# Nanobody variants against a Glycomyces RNase H-like HicB family nuclease

The target was an RNase H-like HicB family nuclease from Glycomyces.

Target sequence: MKAYTAIVGPKDGEWFPVEVPEVPGVFTQGRDLAEVEEMAREAVSLMTDIPIAEVAIRIEDHRYQAA

Starting nanobody sequence: QVQLVETGGGLVQPGGSLRLSCTASGFHVSSSLMNWVRQAPGKGLEWLSGIYGLLADTFYADSVKGRFTISRDNAKNTLYLQMNSLQPDDTAVYFCAKASPGPIVLAGDLATLAYWGQGTQVTVSS

Predicted structure:
């Protein structure tokens, strides 16, 4: 199982923006942290060909950080 | 309501420089994949550059790498494109564009760009 970082930024509209620094050029978004984790796993799996069940996501929560 | 307004286009001599601006409203530029795209006369759309996220990661098409620089000012909610060493084949309408809200967005993929400005004309001519 490989671990990836989902950096979650402040909400804009209904979406929290998400980036995965270990996988450049692929970005995602979620409406809550559960969706963020799911979408980050899907995006990583898509770009790395690692099965979704083998992708571990660590949330780095910046949702309330001034931009 | 999402709005994007490009400014800064004009006539410039070969070898010259221009800085384009794109002022955004209805969303924060820091939370979206923001892009510059151009369309030369009689040509299709060409993606040029993108910027994304808290890290302000930048991406460039090979055709402009080293000559163009994307940047943003989050406090002014404004995106910039610094264009140096301009040549006649850089003549185009330049657009800023925002990726659609969705679960997966790929840098360089024009199909994900849902919100566009009206464009600004850049003409490189003697």
């Amino acid at each position: 199982m490989k671990a990836y970082t989902a950096i979650v930024g402040p909400k804009d509209g209904e979406w929290f923006p998400v980036e995965v620094p270990e996988v450049p050029g692929v970005f995602t978004q979620g409406r809550d942290l559960a969706e963020v984790e799911e979408m980050a796993r899907e995006a990583v799996s898509l770009m790395t060909d690692i099965p979704i069940a083998e992708v571990a996501i660590r949330i780095e929560d910046h949702r309330y950080q001034a931009a | 309501q999402v709005q994007l307004v490009e400014t800064g286009g004009g006539l410039v001599q070969p070898g010259g420089s221009l800085r384009l601006s794109c002022t955004a409203s209805g969303f924060h530029v820091s939370s979206s994949l923001m892009n510059w795209v151009r369309q030369a006369p009689g040509k299709g759309l060409e993606w040029l550059s993108g910027i994304y996220g808290l890290l302000a990661d930048t991406f460039y098409a090979d055709s402009v790498k080293g000559r163009f620089t994307i940047s943003r000012d989050n406090a002014k909610n404004t995106l910039y494109l610094q264009m140096n060493s301009l040549q006649p084949d850089d003549t185009a309408v330049y657009f800023c564009a925002k990726a659609s809200p969705g679960p997966i967005v790929l840098a360089g993929d024009l199909a994900t760009l849902a919100y566009w400005g009206q464009g600004t004309q850049v003409t490189v001519s003697s």

All structures and binding effects described here were computed, and none was measured.

## Round 1: L55T

L55T, in CDR2 of the starting nanobody, was predicted to leave binding about the same. Leu55 had rested against the target's Ile7, Glu19 and Pro21, whereas the smaller Thr55 hydrogen-bonded to Glu19 through both backbone and side chain. Elsewhere, the binder's His28 and Tyr52 gained hydrogen bonds, while its Leu54, Phe59 and Leu106 lost some packing. The polar gains may have offset the lost packing, and the starting design remained the parent.

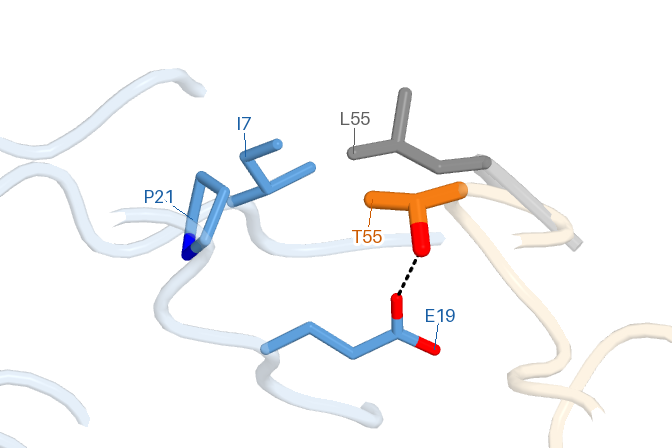
L55T is shown with the old side chain in gray, the new one in orange, and target residues Ile7, Glu19 and Pro21 in blue. In every panel, a dashed line is a polar contact in that particular model; the discussion ignores those that don't recur across predictions.

## Round 2: L54I+L55W

The CDR2 pair L54I+L55W was predicted to impair binding. In the parent, Leu54 touched the target's His62 and made a backbone hydrogen bond to its Glu19, which the binder's Leu55 also contacted. The variant could not be placed reliably, so its contacts were unknown. Isoleucine's branching near the backbone or tryptophan's bulk may have disturbed the loop, but the effects were not separated. Neither mutation was kept.

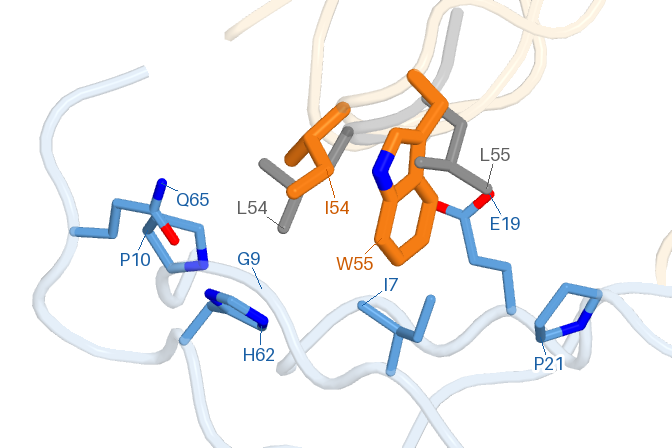
L54I+L55W is overlaid on the parent's pose near target residues Ile7, Glu19, Pro21 and His62.

## Round 3: Y52S

Y52S, also in CDR2, was predicted to improve binding greatly. Tyr52 had lain against the target's Val18, Glu19 and Phe27, with hydrogen bonds to the backbone of its Val18 and Thr28. Ser52 still touched Phe27 and now hydrogen-bonded to Glu19. The binder's Gly53 added a backbone bond to the same glutamate, and its Leu54 exchanged the target's His62 for Gly9 and Pro17. In CDR3, Pro103 lost a backbone bond to target Thr28.

Removing the large ring probably let CDR2 settle around Glu19, whose carboxylate is a good partner for a small hydroxyl side chain. This variant became the parent.

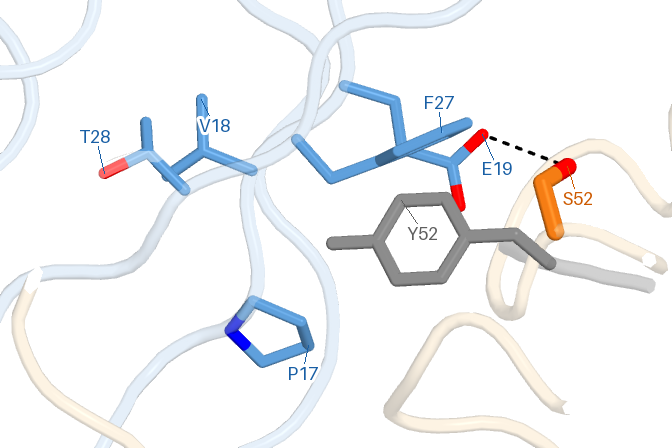
Y52S is shown with target residues Pro17, Val18, Glu19, Phe27 and Thr28.

## Round 4: L33D

Predicted binding improved with L33D in CDR1. Both leucine and aspartate contacted the target's Phe27, and the new carboxylate found no polar partner on the target, so the local contact did not explain the gain. Relative to the parent, however, the binder's Val105 and Ala107 gained packing against target Phe27, and its Leu106 against target Leu46. The benefit may therefore have come indirectly, through the seating of CDR3. L33D was carried forward with Y52S.

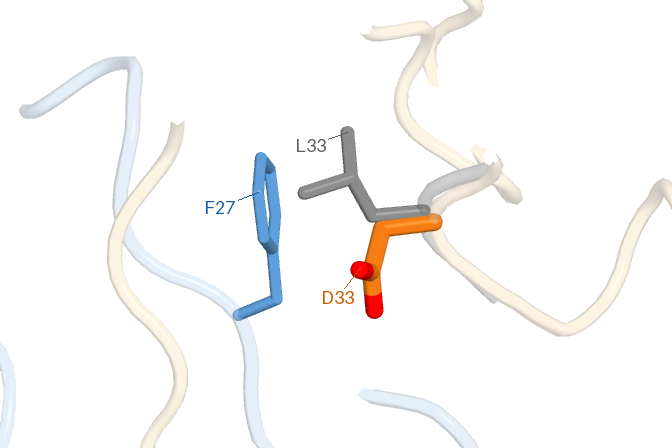
L33D is shown beside the target's Phe27.

## Round 5: A107L

A107L, in CDR3, was predicted to impair binding. Like alanine, Leu107 touched the target's Gly25 and shared a main-chain hydrogen bond with it, but the contact with target Phe27 was gone. The binder's Phe59 also lost Phe27, and its Pro101 lost target Gln29. The larger side chain probably crowded a spot suited to a methyl group, so added hydrophobic bulk yielded less packing. Ala107 was retained.

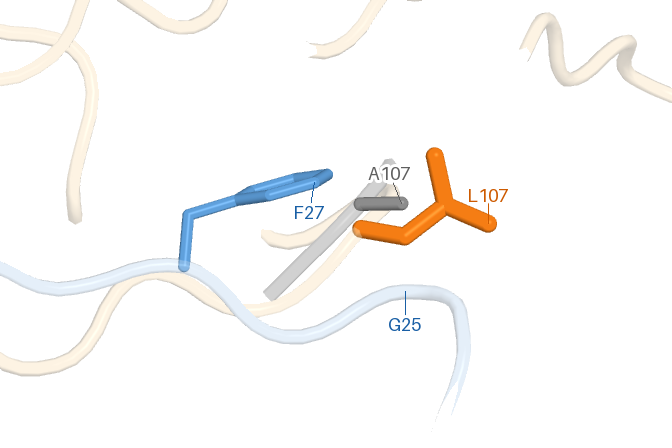
A107L is shown with the target's Gly25 and Phe27.

## Round 6: L54S+L106I

Together, L54S+L106I were predicted to impair binding severely. In CDR2, Leu54 had covered the target's Ile7, Gly9, Pro17, Val18 and Glu19. In CDR3, Leu106 had met the target's Val26, Leu46 and Met47. No trustworthy complex emerged for the variant. Serine would offer little nonpolar surface to the first patch, and isoleucine would present a different shape to the second, so either or both could have been responsible. The parent was unchanged.

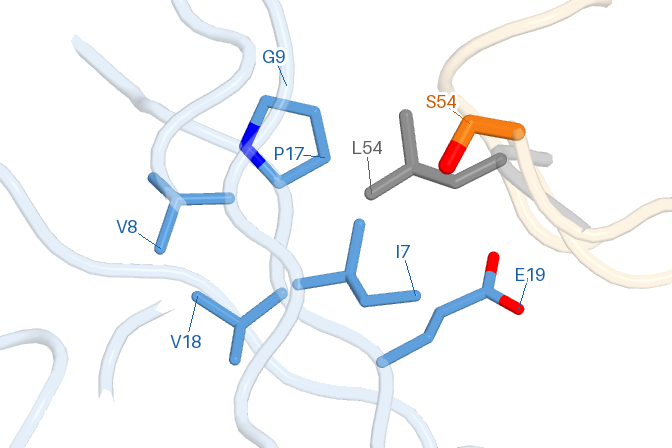
L54S is overlaid on the parent's pose among target residues Ile7, Gly9, Pro17, Val18 and Glu19.

## Round 7: F59V+P101A

F59V+P101A greatly impaired predicted binding. The parent's Phe59, in CDR2, lay against the target's Pro24, Gly25 and Phe27, while Pro101 in CDR3 met the target's Trp15 and Gln29. The variant's position was too uncertain for contacts to be assigned. Both mutations shrank a contacting side chain, and losing proline may also have loosened CDR3, but neither could be singled out. The pair was dropped.

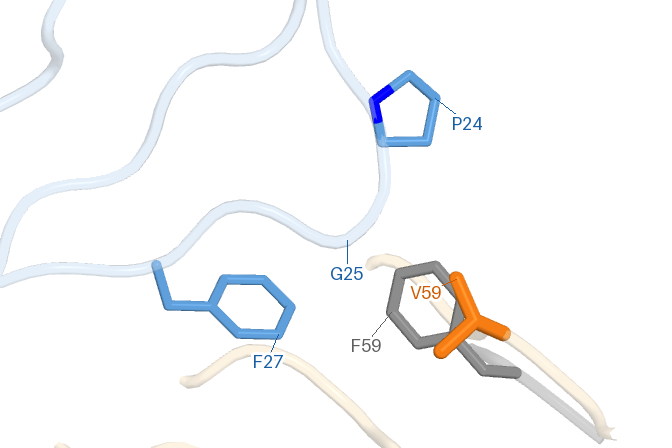
F59V is shown near target residues Pro24, Gly25 and Phe27.

## Round 8: I104E

The CDR3 mutation I104E was predicted to impair binding by a wide margin. Ile104 had nestled against Met39, Glu42 and Ala43 on a target helix. Glu104 lost that packing and brought a negative charge close to Glu42. The binder's Leu106 also lost target Val26, although its Pro103 regained a backbone bond to target Thr28. Charge repulsion and lost hydrophobic contact probably both contributed, and Ile104 stayed.

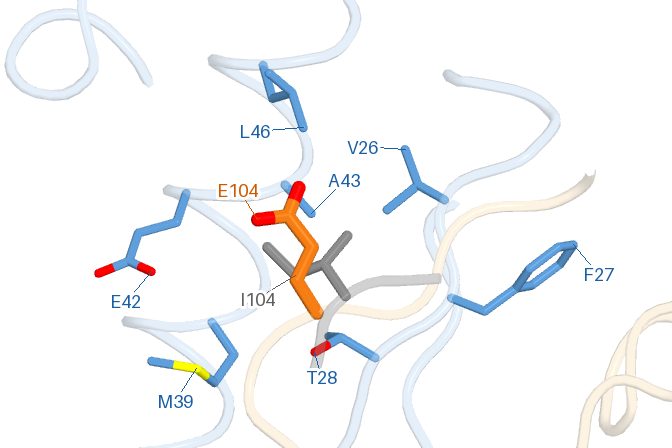
I104E is shown with surrounding target residues, including Met39, Glu42, Ala43 and Leu46.

## Round 9: G102A

Adding a methyl group to CDR3 through G102A was predicted to impair binding. The backbone hydrogen bond to the target's Gln29 survived. The binder's Pro103 even gained a bond to target Thr28, and its Ile104 reached target Leu46. In CDR1, however, His28 lost its packing and hydrogen bonds with the target's Asp12. Alanine allows fewer backbone conformations than glycine and may have shifted the binder enough to pull CDR1 away. The parent kept Gly102.

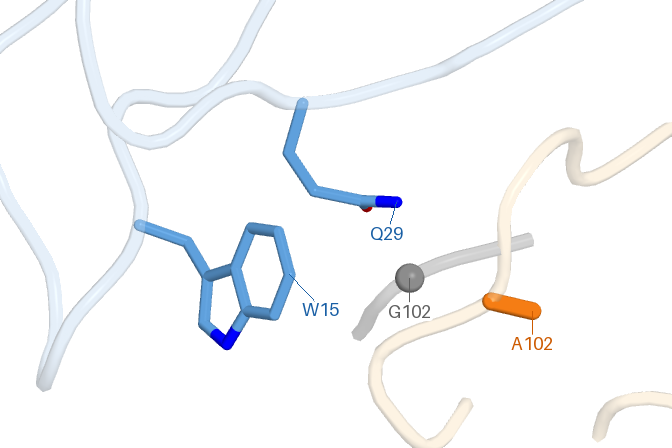
G102A is shown with the target's Trp15 and Gln29.

## Round 10: P103G+V105T

P103G+V105T, both in CDR3, were predicted to improve binding. The parent's Pro103 made a backbone hydrogen bond to target Gln29, whereas Gly103 bonded to target Thr28. Thr105 preserved valine's main-chain pairing with the target's Phe27 but no longer packed against it. Glycine may have let the loop follow the target strand more comfortably, and threonine offered valine's shape with more polarity. Neither was tested alone, so the gain belonged to the pair, and both entered the parent.

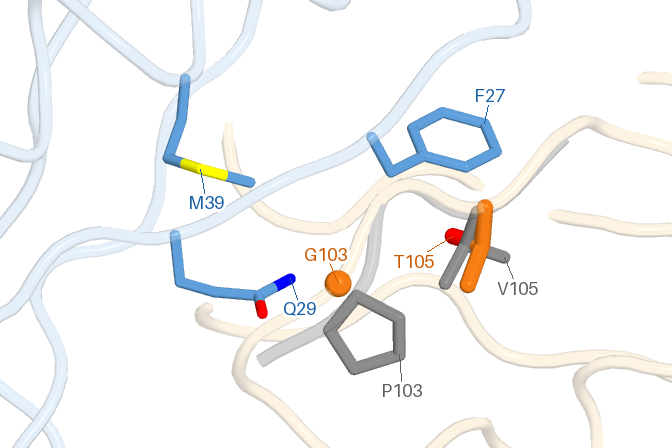
P103G+V105T is shown with target residues Phe27, Gln29 and Met39.

## Round 11: D57N

D57N in CDR2 made no appreciable difference to predicted binding. Asp57 had sat near the target's Glu19, another negative charge, while neutral Asn57 only grazed the target's Pro24. Removing the charge brought no clear benefit, which suggested that this repulsion cost little. The mutation was not adopted.

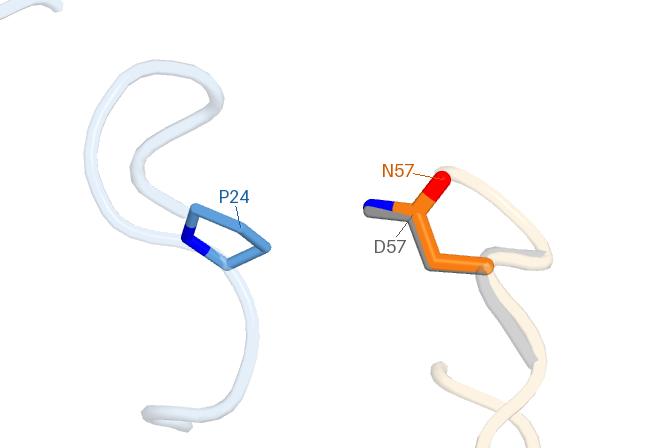
D57N is shown beside the target's Pro24.

## Round 12: H28Y

With H28Y in CDR1, binding was predicted to stay much as it was. Tyr28 kept histidine's packing and backbone hydrogen bond with the target's Asp12 but lacked its side-chain bond. That bond appeared dispensable as long as the other contacts held. His28 remained in the parent.

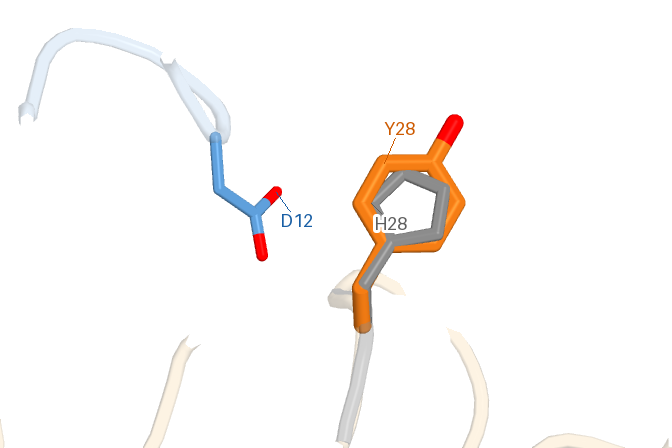
H28Y is shown next to the target's Asp12.

## Round 13: L54F

L54F was predicted to impair binding. Phe54 kept CDR2's backbone bond to target Glu19 and still touched the target's Ile7 and Gly9, but its other packing moved from Pro17, Val18 and Glu19 to Pro10 and His62. The binder's neighboring Leu55 lost target Pro21. The rigid ring probably fitted the strand surface less well than leucine did, and the mutation was set aside.

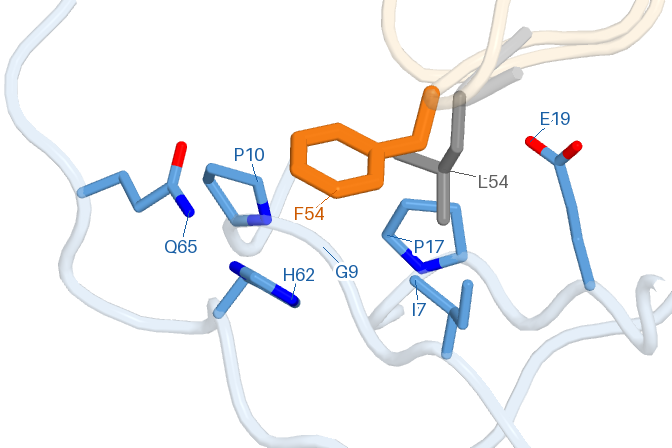
L54F is shown among target residues Ile7, Gly9, Pro10, Pro17, Glu19 and His62.

## Round 14: F59H

Exchanging one CDR2 ring for another, F59H impaired predicted binding. Phe59 had packed against the target's loop residues Pro24, Gly25 and Phe27, whereas His59 only brushed the last two. This largely nonpolar surface seemed to suit phenylalanine better than the smaller, more polar histidine. Phe59 was kept.

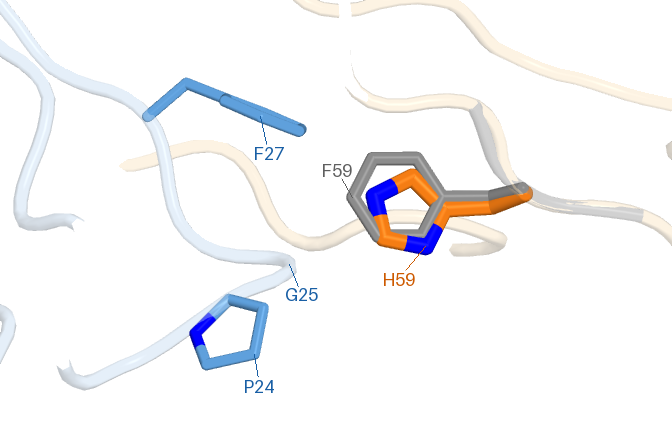
F59H is shown with the target's Pro24, Gly25 and Phe27.

## Round 15: I104A

I104A, in CDR3, was predicted to impair binding sharply. Where isoleucine had spanned the target's Met39, Glu42 and Ala43, alanine reached only Ala43. The binder's Ala107 also lost target Phe27. Since a large penalty arose here without any added charge, lost hydrophobic bulk was a plausible common cause for I104A and I104E. The parent retained Ile104.

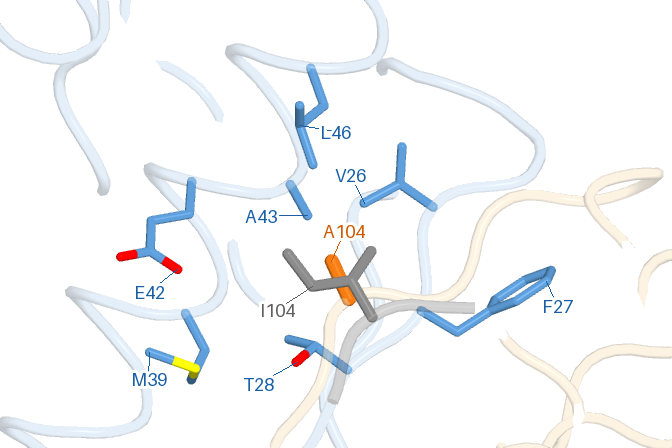
I104A is shown with nearby target residues, including Phe27, Met39, Glu42 and Ala43.

## Round 16: S31T

Predicted binding was essentially unchanged by S31T in CDR1. Ser31 had simply touched the target's Asp12. Thr31 kept that contact, added a hydrogen bond to it and reached the target's Pro17. The contacts did not reveal why these additions brought no gain, and the mutation was not carried forward.

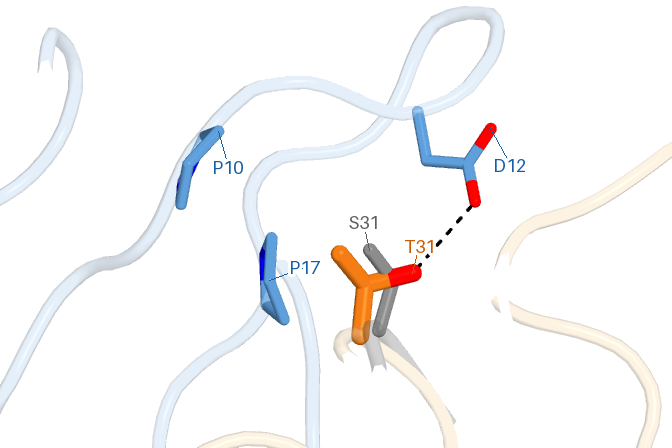
S31T is shown with target residues Pro10, Asp12 and Pro17.

## Final design

The best design in the series carried L33D+Y52S+P103G+V105T. It was predicted to bind far better than the starting nanobody, and its interface was modelled with confidence.

Final sequence: QVQLVETGGGLVQPGGSLRLSCTASGFHVSSSDMNWVRQAPGKGLEWLSGISGLLADTFYADSVKGRFTISRDNAKNTLYLQMNSLQPDDTAVYFCAKASPGGITLAGDLATLAYWGQGTQVTVSS

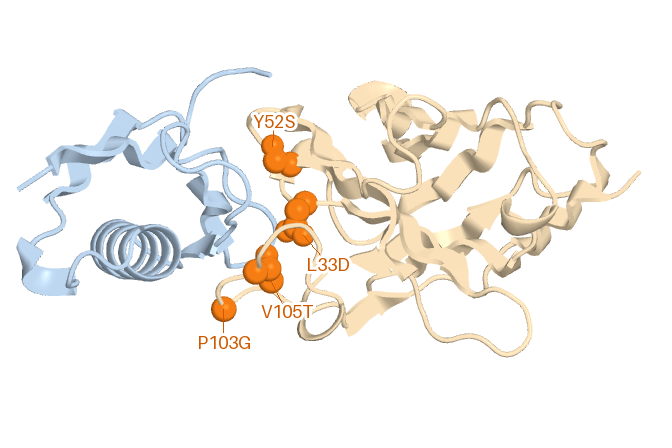
The whole final complex is shown with the target in pale blue, the binder in pale orange and the side chains that differ from the start as orange spheres.

## What the target wanted from a binder

The predictions favored well-fitted hydrophobic side chains in CDR2 and CDR3. The clearest case was the binder's Ile104, against the target helix bearing Met39, Glu42 and Ala43. Leucine was favored at binder position 54, over the target's Ile7, Pro17 and Val18, and phenylalanine at 59, beside the target's Pro24, Gly25 and Phe27. The binder's Pro101 and Leu106 also supplied packing, although each was changed only as part of a pair.

Around these anchors, the predictions favored small residues and hydrogen bonds. The binder's Ser52 and the adjoining backbone engaged target Glu19, while its Gly102, Gly103, Thr105 and Ala107 made backbone bonds along the target from Gln29 to Gly25. Gly103 and Thr105 were supported only in combination. Aspartate was preferred to leucine at binder position 33, perhaps indirectly, and positions 28, 31, 55 and 57 each tolerated the single mutation tried there.

The changes to avoid, according to the predictions, were extra bulk at binder positions 52, 102 and 107, phenylalanine at 54, a polar ring at 59, and especially a very small or negatively charged side chain at 104.